Student: The target is a DUF7659 family protein from Pseudoalteromonas, and its site spans helices, strands and loops. Its sequence is: MSLQNYLNTPMGILYSEMGAFFSFSSEQFNKKKVENTIYVSLGAGLLVPKCNVKSFIEEFDKIKDAAIKQDIEDNGIDAIILRELSNYECFYTGEIEDCVEALKCYSITETQIYTVFNFHRE

The starting antibody Fv is: VH: EVKLVESEGGLVQPGSSMKFSCTASGFTFLLQTDAWVRQVPGKGLEWVANILPNGDITDYLDSLKSRFIISRDNAKNILYLQMSSLKSEDTATYYCARSGLFGYFPYWGQGTTLTVSS VL: DIVMTQSQKFMSTSVGDRVSVTCKASQNLISPVAWYQQKPGQSPKALIYSDNQRKSGVPDRFTGSGSGTDFTLTINNVQSEDLAYFCQQNHFLRYTFGGGTKLEIK

Folding the sequences together gives this model.
């Protein structure tokens, strides 16, 4: 289970509420745009009405924080650490730096990661 | 925070194939775009290809799309660039890069050098 | 594709000067422009995103401005290192970079 599983549905709702949509060409953009609306590209093909950009970013940050919280509530810190140690092949390499960076947004410390790493490498 | 590390570069002959990988660490989110960007020594930056998080949407520099394939392994957070029918003009340092909001690249690898020479 | 033109490949300057690096898009952009600094032998480093927003840790001597087709990176109090500066756009998932402007410090 990855963090993205907690993001997909809330992000879909956010796109709809903010009038945001994906476009990968001028043709797609012209078909989907609302008349007399100024859009800003936020990357990854996402177009957002300019008047909604600030609100979009604020809600996106809240959705990300809520997803992290839900991941912790559902899976627990140790399981998340194990998941990321496996994802970055830390047990094979013997190095945890990639996992430490990946889990900073969870406020999981290097000490917590190293404890789980050492417990499970035996 | 995201850290990107490219696989080792190499010296190959024209017509050869080569595959680069880029291991990413750090937070992954659905609005990111992963890309390969290359640079001939002393020259500017040239976007090669990009891929969206679910792997369904890719795009390439038009001159490269018949020879280069971008892909990723989401479970392992690894980005790939498969290059075939290599030419001397493909000689460059190749960077992997990851974007966030606003379509810029805050995260770059250290670069890996491909040399295509007889 | 959108061409990003940095018409001056080299700019001679001195430590402490103010310089303006320009970038012109071949058509009006709906996407924000970004600016990068590159030291010799190193990967690019983002300075400015969203036309005029400084990335965390970037000194306020770097200022981005412009809209439409004309974009400027202003560098106050130029430092002693030879550095290159690149603009970038991402119109509809297609990225293009300017050819770069290298400051030559005298």
């Amino acid at each position: 289970m990855s963090l993205q599983n907690y993001l997909n549905t809330p992000m879909g709702i956010l796109y709809s509420e903010m009038g945001a949509f994906f476009s990968f060409s001028s043709e797609q953009f012209n078909k989907k745009k609302v008349e007399n609306t100024i859009y800003v590209s936020l990357g990854a093909g996402l177009l957002v009405p300019k008047c909604n950009v600030k609100s979009f970013i604020e809600e996106f940050d809240k959705i990300k924080d809520a997803a992290i919280k839900q991941d912790i509530e559902d899976n627990g810190i140790d399981a998340i650490i194990l998941r990321e140690l496996s994802n970055y092949e830390c047990f094979y390499t013997g190095e945890i730096e990639d996992c430490v960076e990946a889990l900073k947004c969870y406020s999981i410390t290097e000490t917590q990661i190293y404890t789980v790493f050492n417990f499970h490498r035996e | 925070e995201v850290k990107l590390v490219e696989s080792e570069g190499g010296l190959v002959q024209p017509g050869s194939s080569m595959k680069f990988s880029c291991t990413a660490s750090g937070f992954t989110f659905l609005l990111q775009t992963d890309a390969w960007v290359r640079q001939v020594p002393g020259k500017g930056l040239e976007w090669v290809a990009n891929i969206l998080p679910n792997g369904d949407i890719t795009d390439y520099l038009d001159s490269l799309k018949s020879r280069f394939i971008i892909s990723r392994d989401n479970a392992k957070n690894i980005l790939y660039l498969q290059m075939s029918s290599l030419k001397s003009e493909d000689t460059a340092t190749y960077y992997c890069a990851r974007s966030g909001l606003f379509g810029y690249f805050p995260y770059w690898g250290q670069g890996t050098t491909l040399t295509v020479s007889s | 594709d959108i061409v990003m033109t940095q018409s001056q490949k080299f700019m001679s300057t001195s430590v402490g000067d103010r310089v303006s690096v320009t970038c012109k898009a071949s058509q009006n952009l709906i996407s924000p422009v970004a600016w990068y600094q590159q030291k010799p032998g190193q990967s690019p480093k983002a300075l400015i995103y969203s036309d005029n927003q400084r990335k965390s840790g970037v000194p306020d001597r770097f200022t981005g401005s412009g809209s439409g087709t004309d974009f400027t990176l202003t560098i106050n109090n130029v430092q002693s290192e030879d550095l290159a500066y690149f603009c970038q756009q991402n119109h509809f998932l297609r990225y293009t970079f300017g050819g770069g402007t290298k400051l030559e410090i005298k």

Tutor: Every structure and binding effect here is a computed prediction, not an experimental finding. Residues are numbered sequentially along each chain.

Student: Does heavy-chain T28->V leave binding increased, decreased or unchanged?

Tutor: About unchanged, as predicted. Threonine and valine both only graze target Q4 from this CDR-H1 position, so the hydroxyl seems dispensable. The starting design remains the current lead.

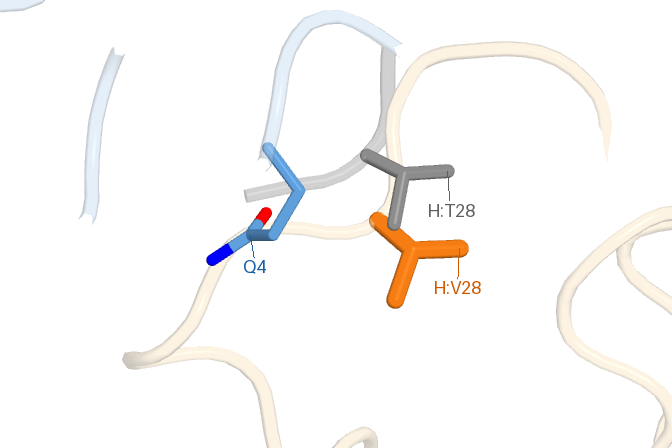
Heavy-chain T28->V beside target Q4, with the old side chain gray, the new one orange and the target blue. Each close-up shows one of several predicted models, with close polar atoms joined by dashes; only those that persist from model to model count as bonds in the text.

Student: Would you keep or drop heavy-chain F27->W?

Tutor: Either way; predicted binding hardly shifts, so phenylalanine stays. Both rings rest against target L3, K64 and C105, and the larger one finds no new partner.

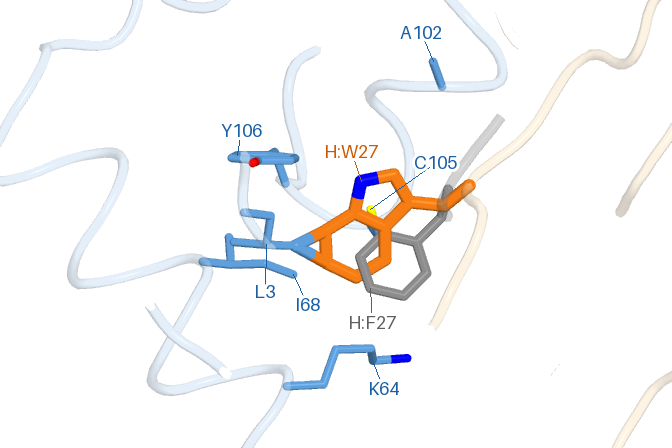
Heavy-chain F27->W among target L3, K64, I68 and C105.

Student: Is the heavy-chain T28->S mutant stronger or weaker than the current lead?

Tutor: Neither; it is modelled as roughly equivalent and isn't adopted. Serine gives up the glancing contact with target Q4, which apparently matters little.

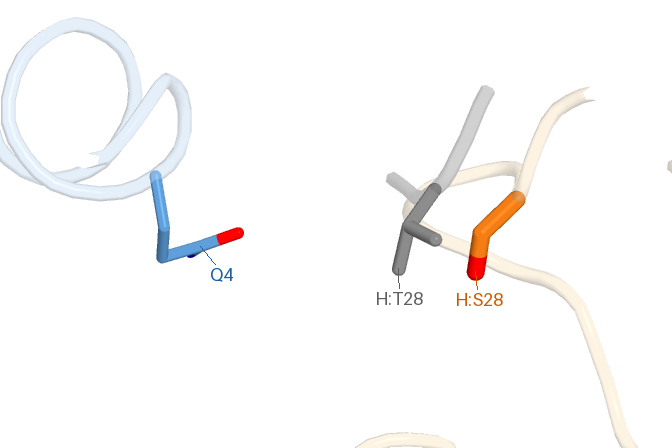
Heavy-chain T28->S near target Q4.

Student: What happens with light-chain I30->L and N90->H together?

Tutor: Predicted binding increases, and this mutant becomes the current lead. In CDR-L1, leucine keeps isoleucine's contact with target F29 and adds a backbone-to-backbone hydrogen bond with target S41. In CDR-L3, asparagine only brushes target S41 and G43, whereas histidine packs against both, hydrogen-bonding to S41 and the G43 backbone. A compact polar ring plausibly suits these small residues, but this mutant alone can't divide the credit.

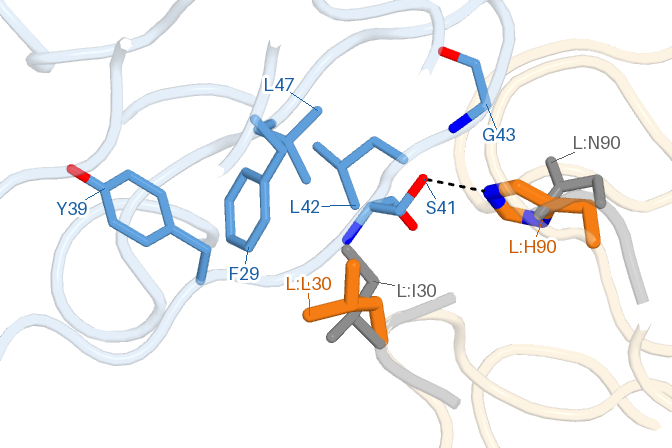
Light-chain I30->L and N90->H with target F29, S41 and G43.

Student: Do light-chain S31->K and F92->Y bring a gain in affinity?

Tutor: No, predicted affinity falls sharply. In the current lead, light-chain S31 skims target S41, while F92 in CDR-L3 nestles against target S23 through S26 and F29. The mutant can't be placed reliably, so its contacts are unknown. Tyrosine's hydroxyl might crowd that patch, but the lysine could also be responsible.

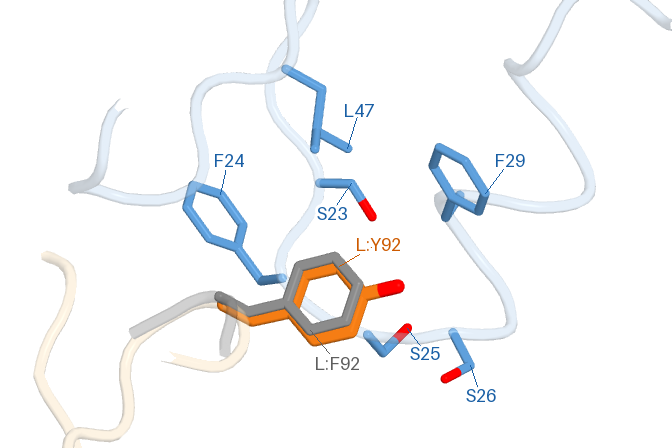
Light-chain F92->Y with target S23 through S26, F29 and L47.

Student: Does light-chain H90->Y help or hurt?

Tutor: It hurts predicted binding. Tyrosine still lies against target S41 and G43, but trades histidine's hydrogen bonds for ones to the backbone of target A44 and G45. The longer side chain probably overshoots the more useful partners.

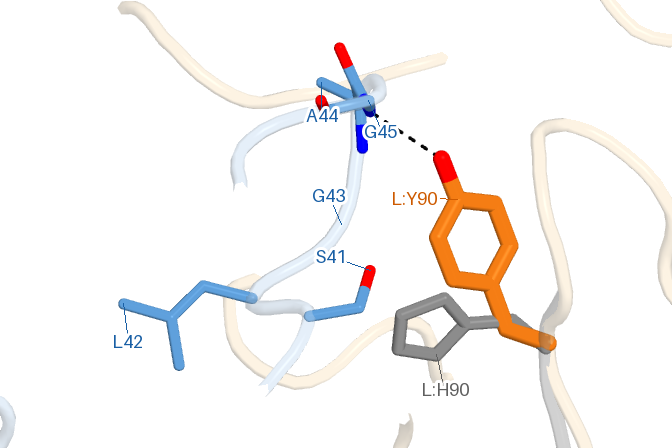
Light-chain H90->Y along target S41 through G45.

Student: How would you classify light-chain L30->E?

Tutor: Computed binding is decreased. Glutamate touches target I38 instead of F29, and the backbone bond with target S41 disappears. A charged side chain may pull the loop away from that pairing.

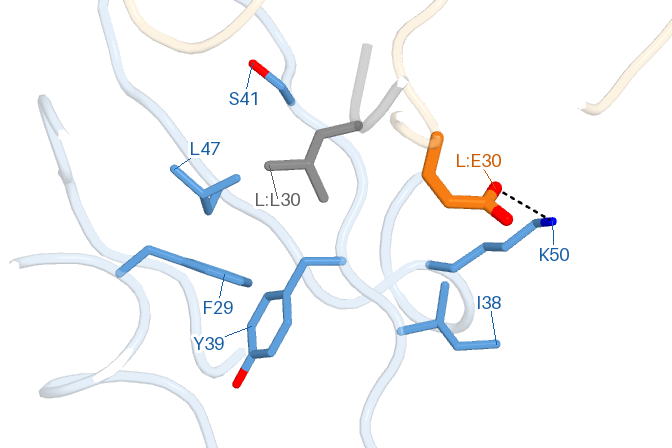
Light-chain L30->E near target F29, I38 and S41.

Student: Keep or drop light-chain L30->F with Y95->G?

Tutor: Drop it; modelled binding suffers. Phenylalanine also moves to target I38 and loses the S41 backbone bond, while light-chain H90 stops packing against target G43. Position 95 has no lasting target contact either way, though glycine might loosen CDR-L3, so the blame can't be assigned.

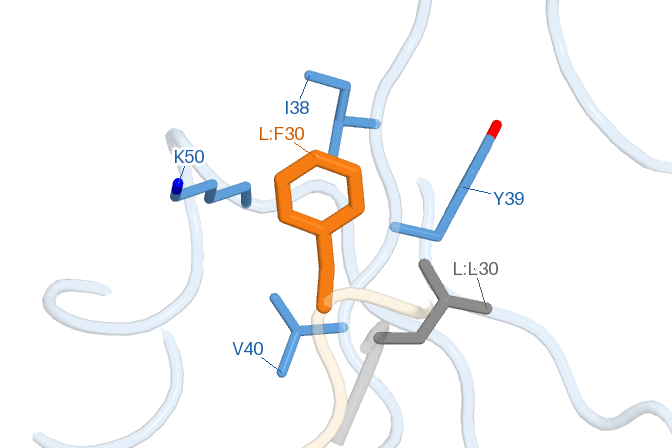
Light-chain L30->F near target I38, Y39, V40 and K50, with the old binder laid onto the new pose.

Student: Does light-chain Y95->L make a stronger binder or a weaker one?

Tutor: Neither; predicted binding is similar, and tyrosine stays. Neither side chain steadily engages the target, and the ring appears unnecessary.

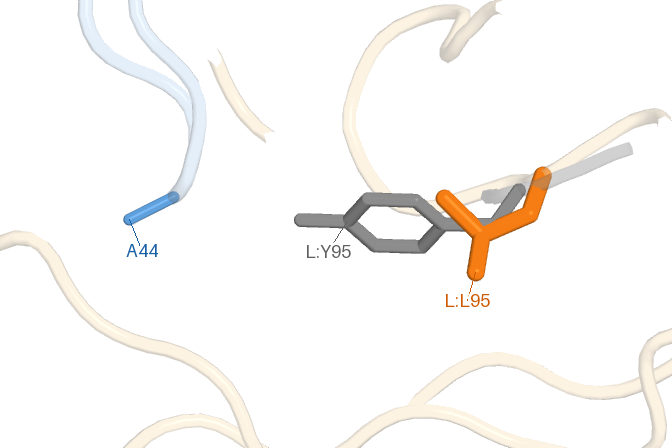
Light-chain Y95->L with target A44.

Student: What happens if heavy-chain L101->G is paired with light-chain L93->E?

Tutor: Binding is expected to decrease greatly. Heavy-chain L101 in CDR-H3 covers target L42, I57 and F60, whereas glycine scarcely reaches L42. Light-chain E93 retains leucine's contacts with target F24 and A44 and adds hydrogen bonds to the A44 and G45 backbone. Lost hydrophobic packing, a charge in a greasy patch, or both could outweigh those bonds.

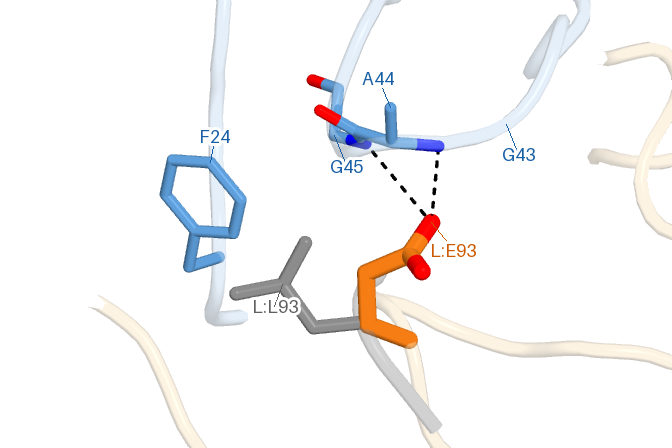
Light-chain L93->E with target F24, A44 and G45.

Student: Is heavy-chain T33->L a gain-of-affinity substitution?

Tutor: Yes, predicted affinity improves, making this the current lead. Both residues only graze target A44, so direct contact doesn't explain it. Their CDR-H1 neighbours shift, however: heavy-chain L30 exchanges target L7 for F56, and heavy-chain L31 exchanges target F56 for L42 and A44. Leucine may reseat the loop favorably, although heavy-chain F27 loses target C105.

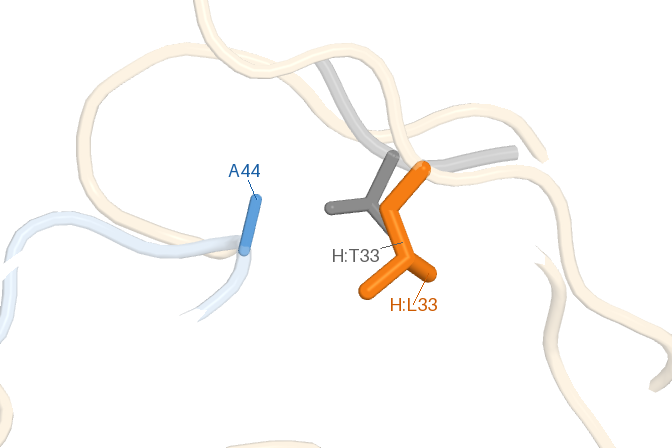
Heavy-chain T33->L beside target A44.

Student: Do light-chain F92->S and L93->H help or hurt?

Tutor: They hurt badly in the prediction, leaving no trustworthy bound arrangement. In the current lead, light-chain F92 spans target S23 through S26, F29 and L47, and light-chain L93 meets target F24 and A44. Making both polar probably dismantles that packing, though neither substitution is isolated.

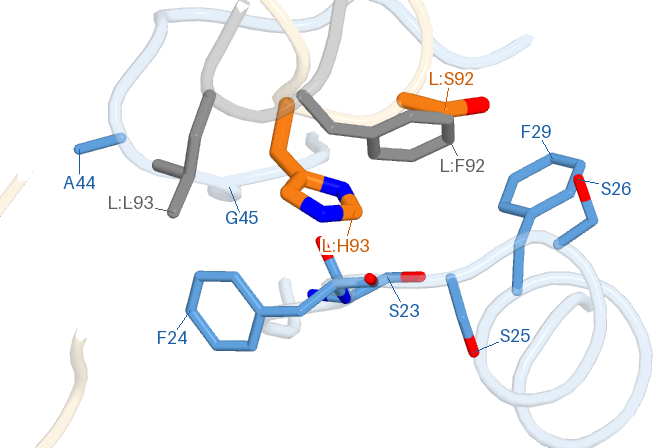
Light-chain F92->S and L93->H with target S23 through S26, F29 and A44.

Student: Is binding increased, decreased or unchanged by the light-chain reversion L30->I?

Tutor: Essentially unchanged, as modelled, so leucine stays. Isoleucine leans on target S41 instead of F29 and keeps the S41 backbone bond. That suggests the bond matters more than touching F29, and that light-chain H90 supplies most of the earlier paired gain.

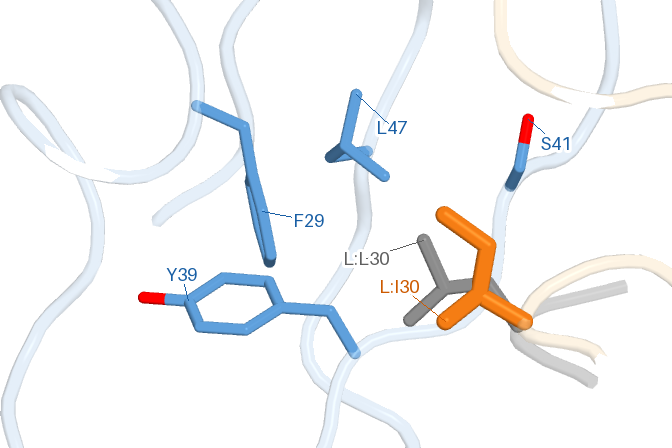
Light-chain L30->I near target F29, Y39, S41 and L47.

Student: Would you keep or drop heavy-chain G103->S?

Tutor: Drop it; predicted binding suffers severely. Serine preserves this CDR-H3 glycine's backbone bond with target L42 and even adds hydrogen bonds to the backbone of target S41 and G43. But heavy-chain F29 loses target L3, K64 and C105. Making room for a side chain here may tilt the antibody away from the helices.

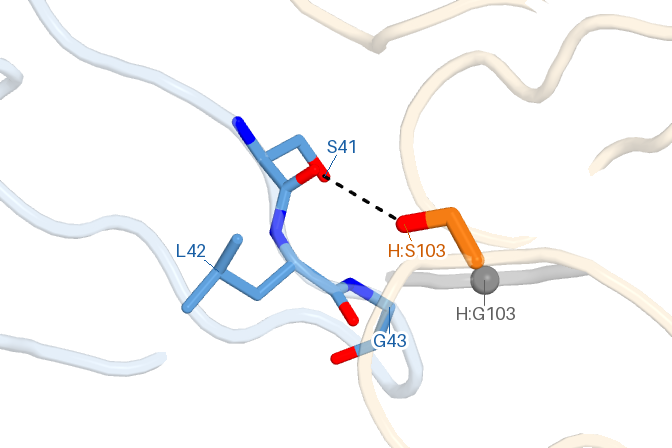
Heavy-chain G103->S beside target S41, L42 and G43.

Student: Which describes light-chain L93->M, stronger or weaker?

Tutor: Neither; computed binding is comparable, and leucine stays. Methionine loses target A44 but still meets target F24, which seems enough for a nonpolar residue here.

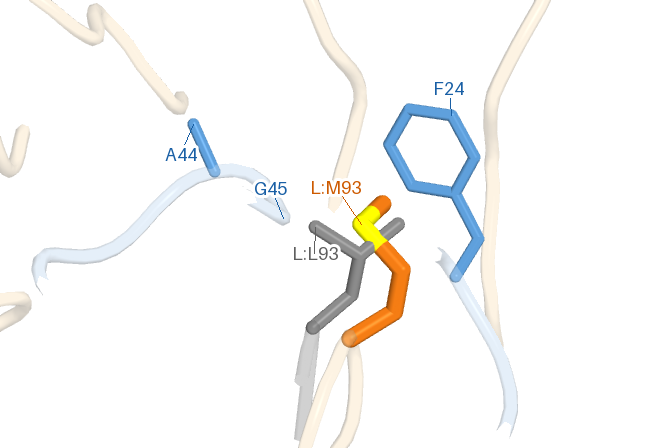
Light-chain L93->M with target F24, A44 and G45.

Student: Which design is best overall?

Tutor: The one carrying light-chain I30->L and N90->H plus heavy-chain T33->L. It is predicted to bind far better than the start, with moderate confidence in its interface. Its sequence is: VH: EVKLVESEGGLVQPGSSMKFSCTASGFTFLLQLDAWVRQVPGKGLEWVANILPNGDITDYLDSLKSRFIISRDNAKNILYLQMSSLKSEDTATYYCARSGLFGYFPYWGQGTTLTVSS VL: DIVMTQSQKFMSTSVGDRVSVTCKASQNLLSPVAWYQQKPGQSPKALIYSDNQRKSGVPDRFTGSGSGTDFTLTINNVQSEDLAYFCQQHHFLRYTFGGGTKLEIK

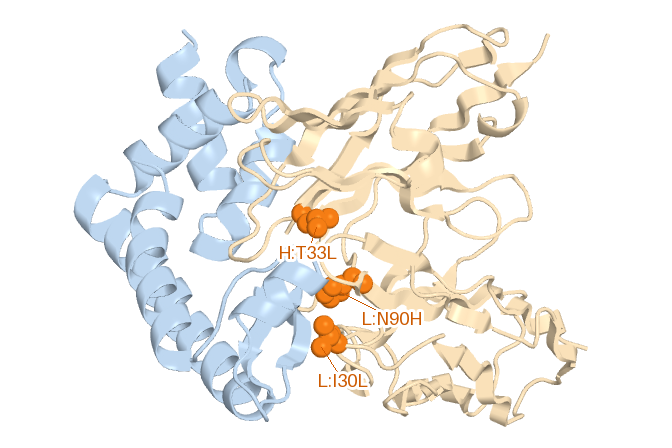
The final complex, with the target pale blue, the binder pale orange and the substituted side chains as orange spheres.

Student: What does this target want from a binder?

Tutor: The predictions favor hydrogen bonds along target S41 to G43, flanked by hydrophobic packing. Light-chain H90 supplies a compact polar ring, while light-chain position 30, as leucine or isoleucine, and heavy-chain F102 and G103 pair through their backbones.

Around target F24, they favor phenylalanine at light-chain 92 and leucine or methionine at 93. Nonpolar heavy-chain F29, L30, L31 and L101 cover the helices and the surface around target L42, with heavy-chain L33 apparently helping indirectly. Heavy-chain 27 and 28 tolerate conservative changes.

They disfavor serine at heavy-chain 103, tyrosine at light-chain 90 and glutamate at light-chain 30. Paired substitutions also warn, less specifically, against disturbing light-chain F92 or stripping heavy-chain L101. Extra hydrogen bonds appear to be a poor trade when packing is lost elsewhere.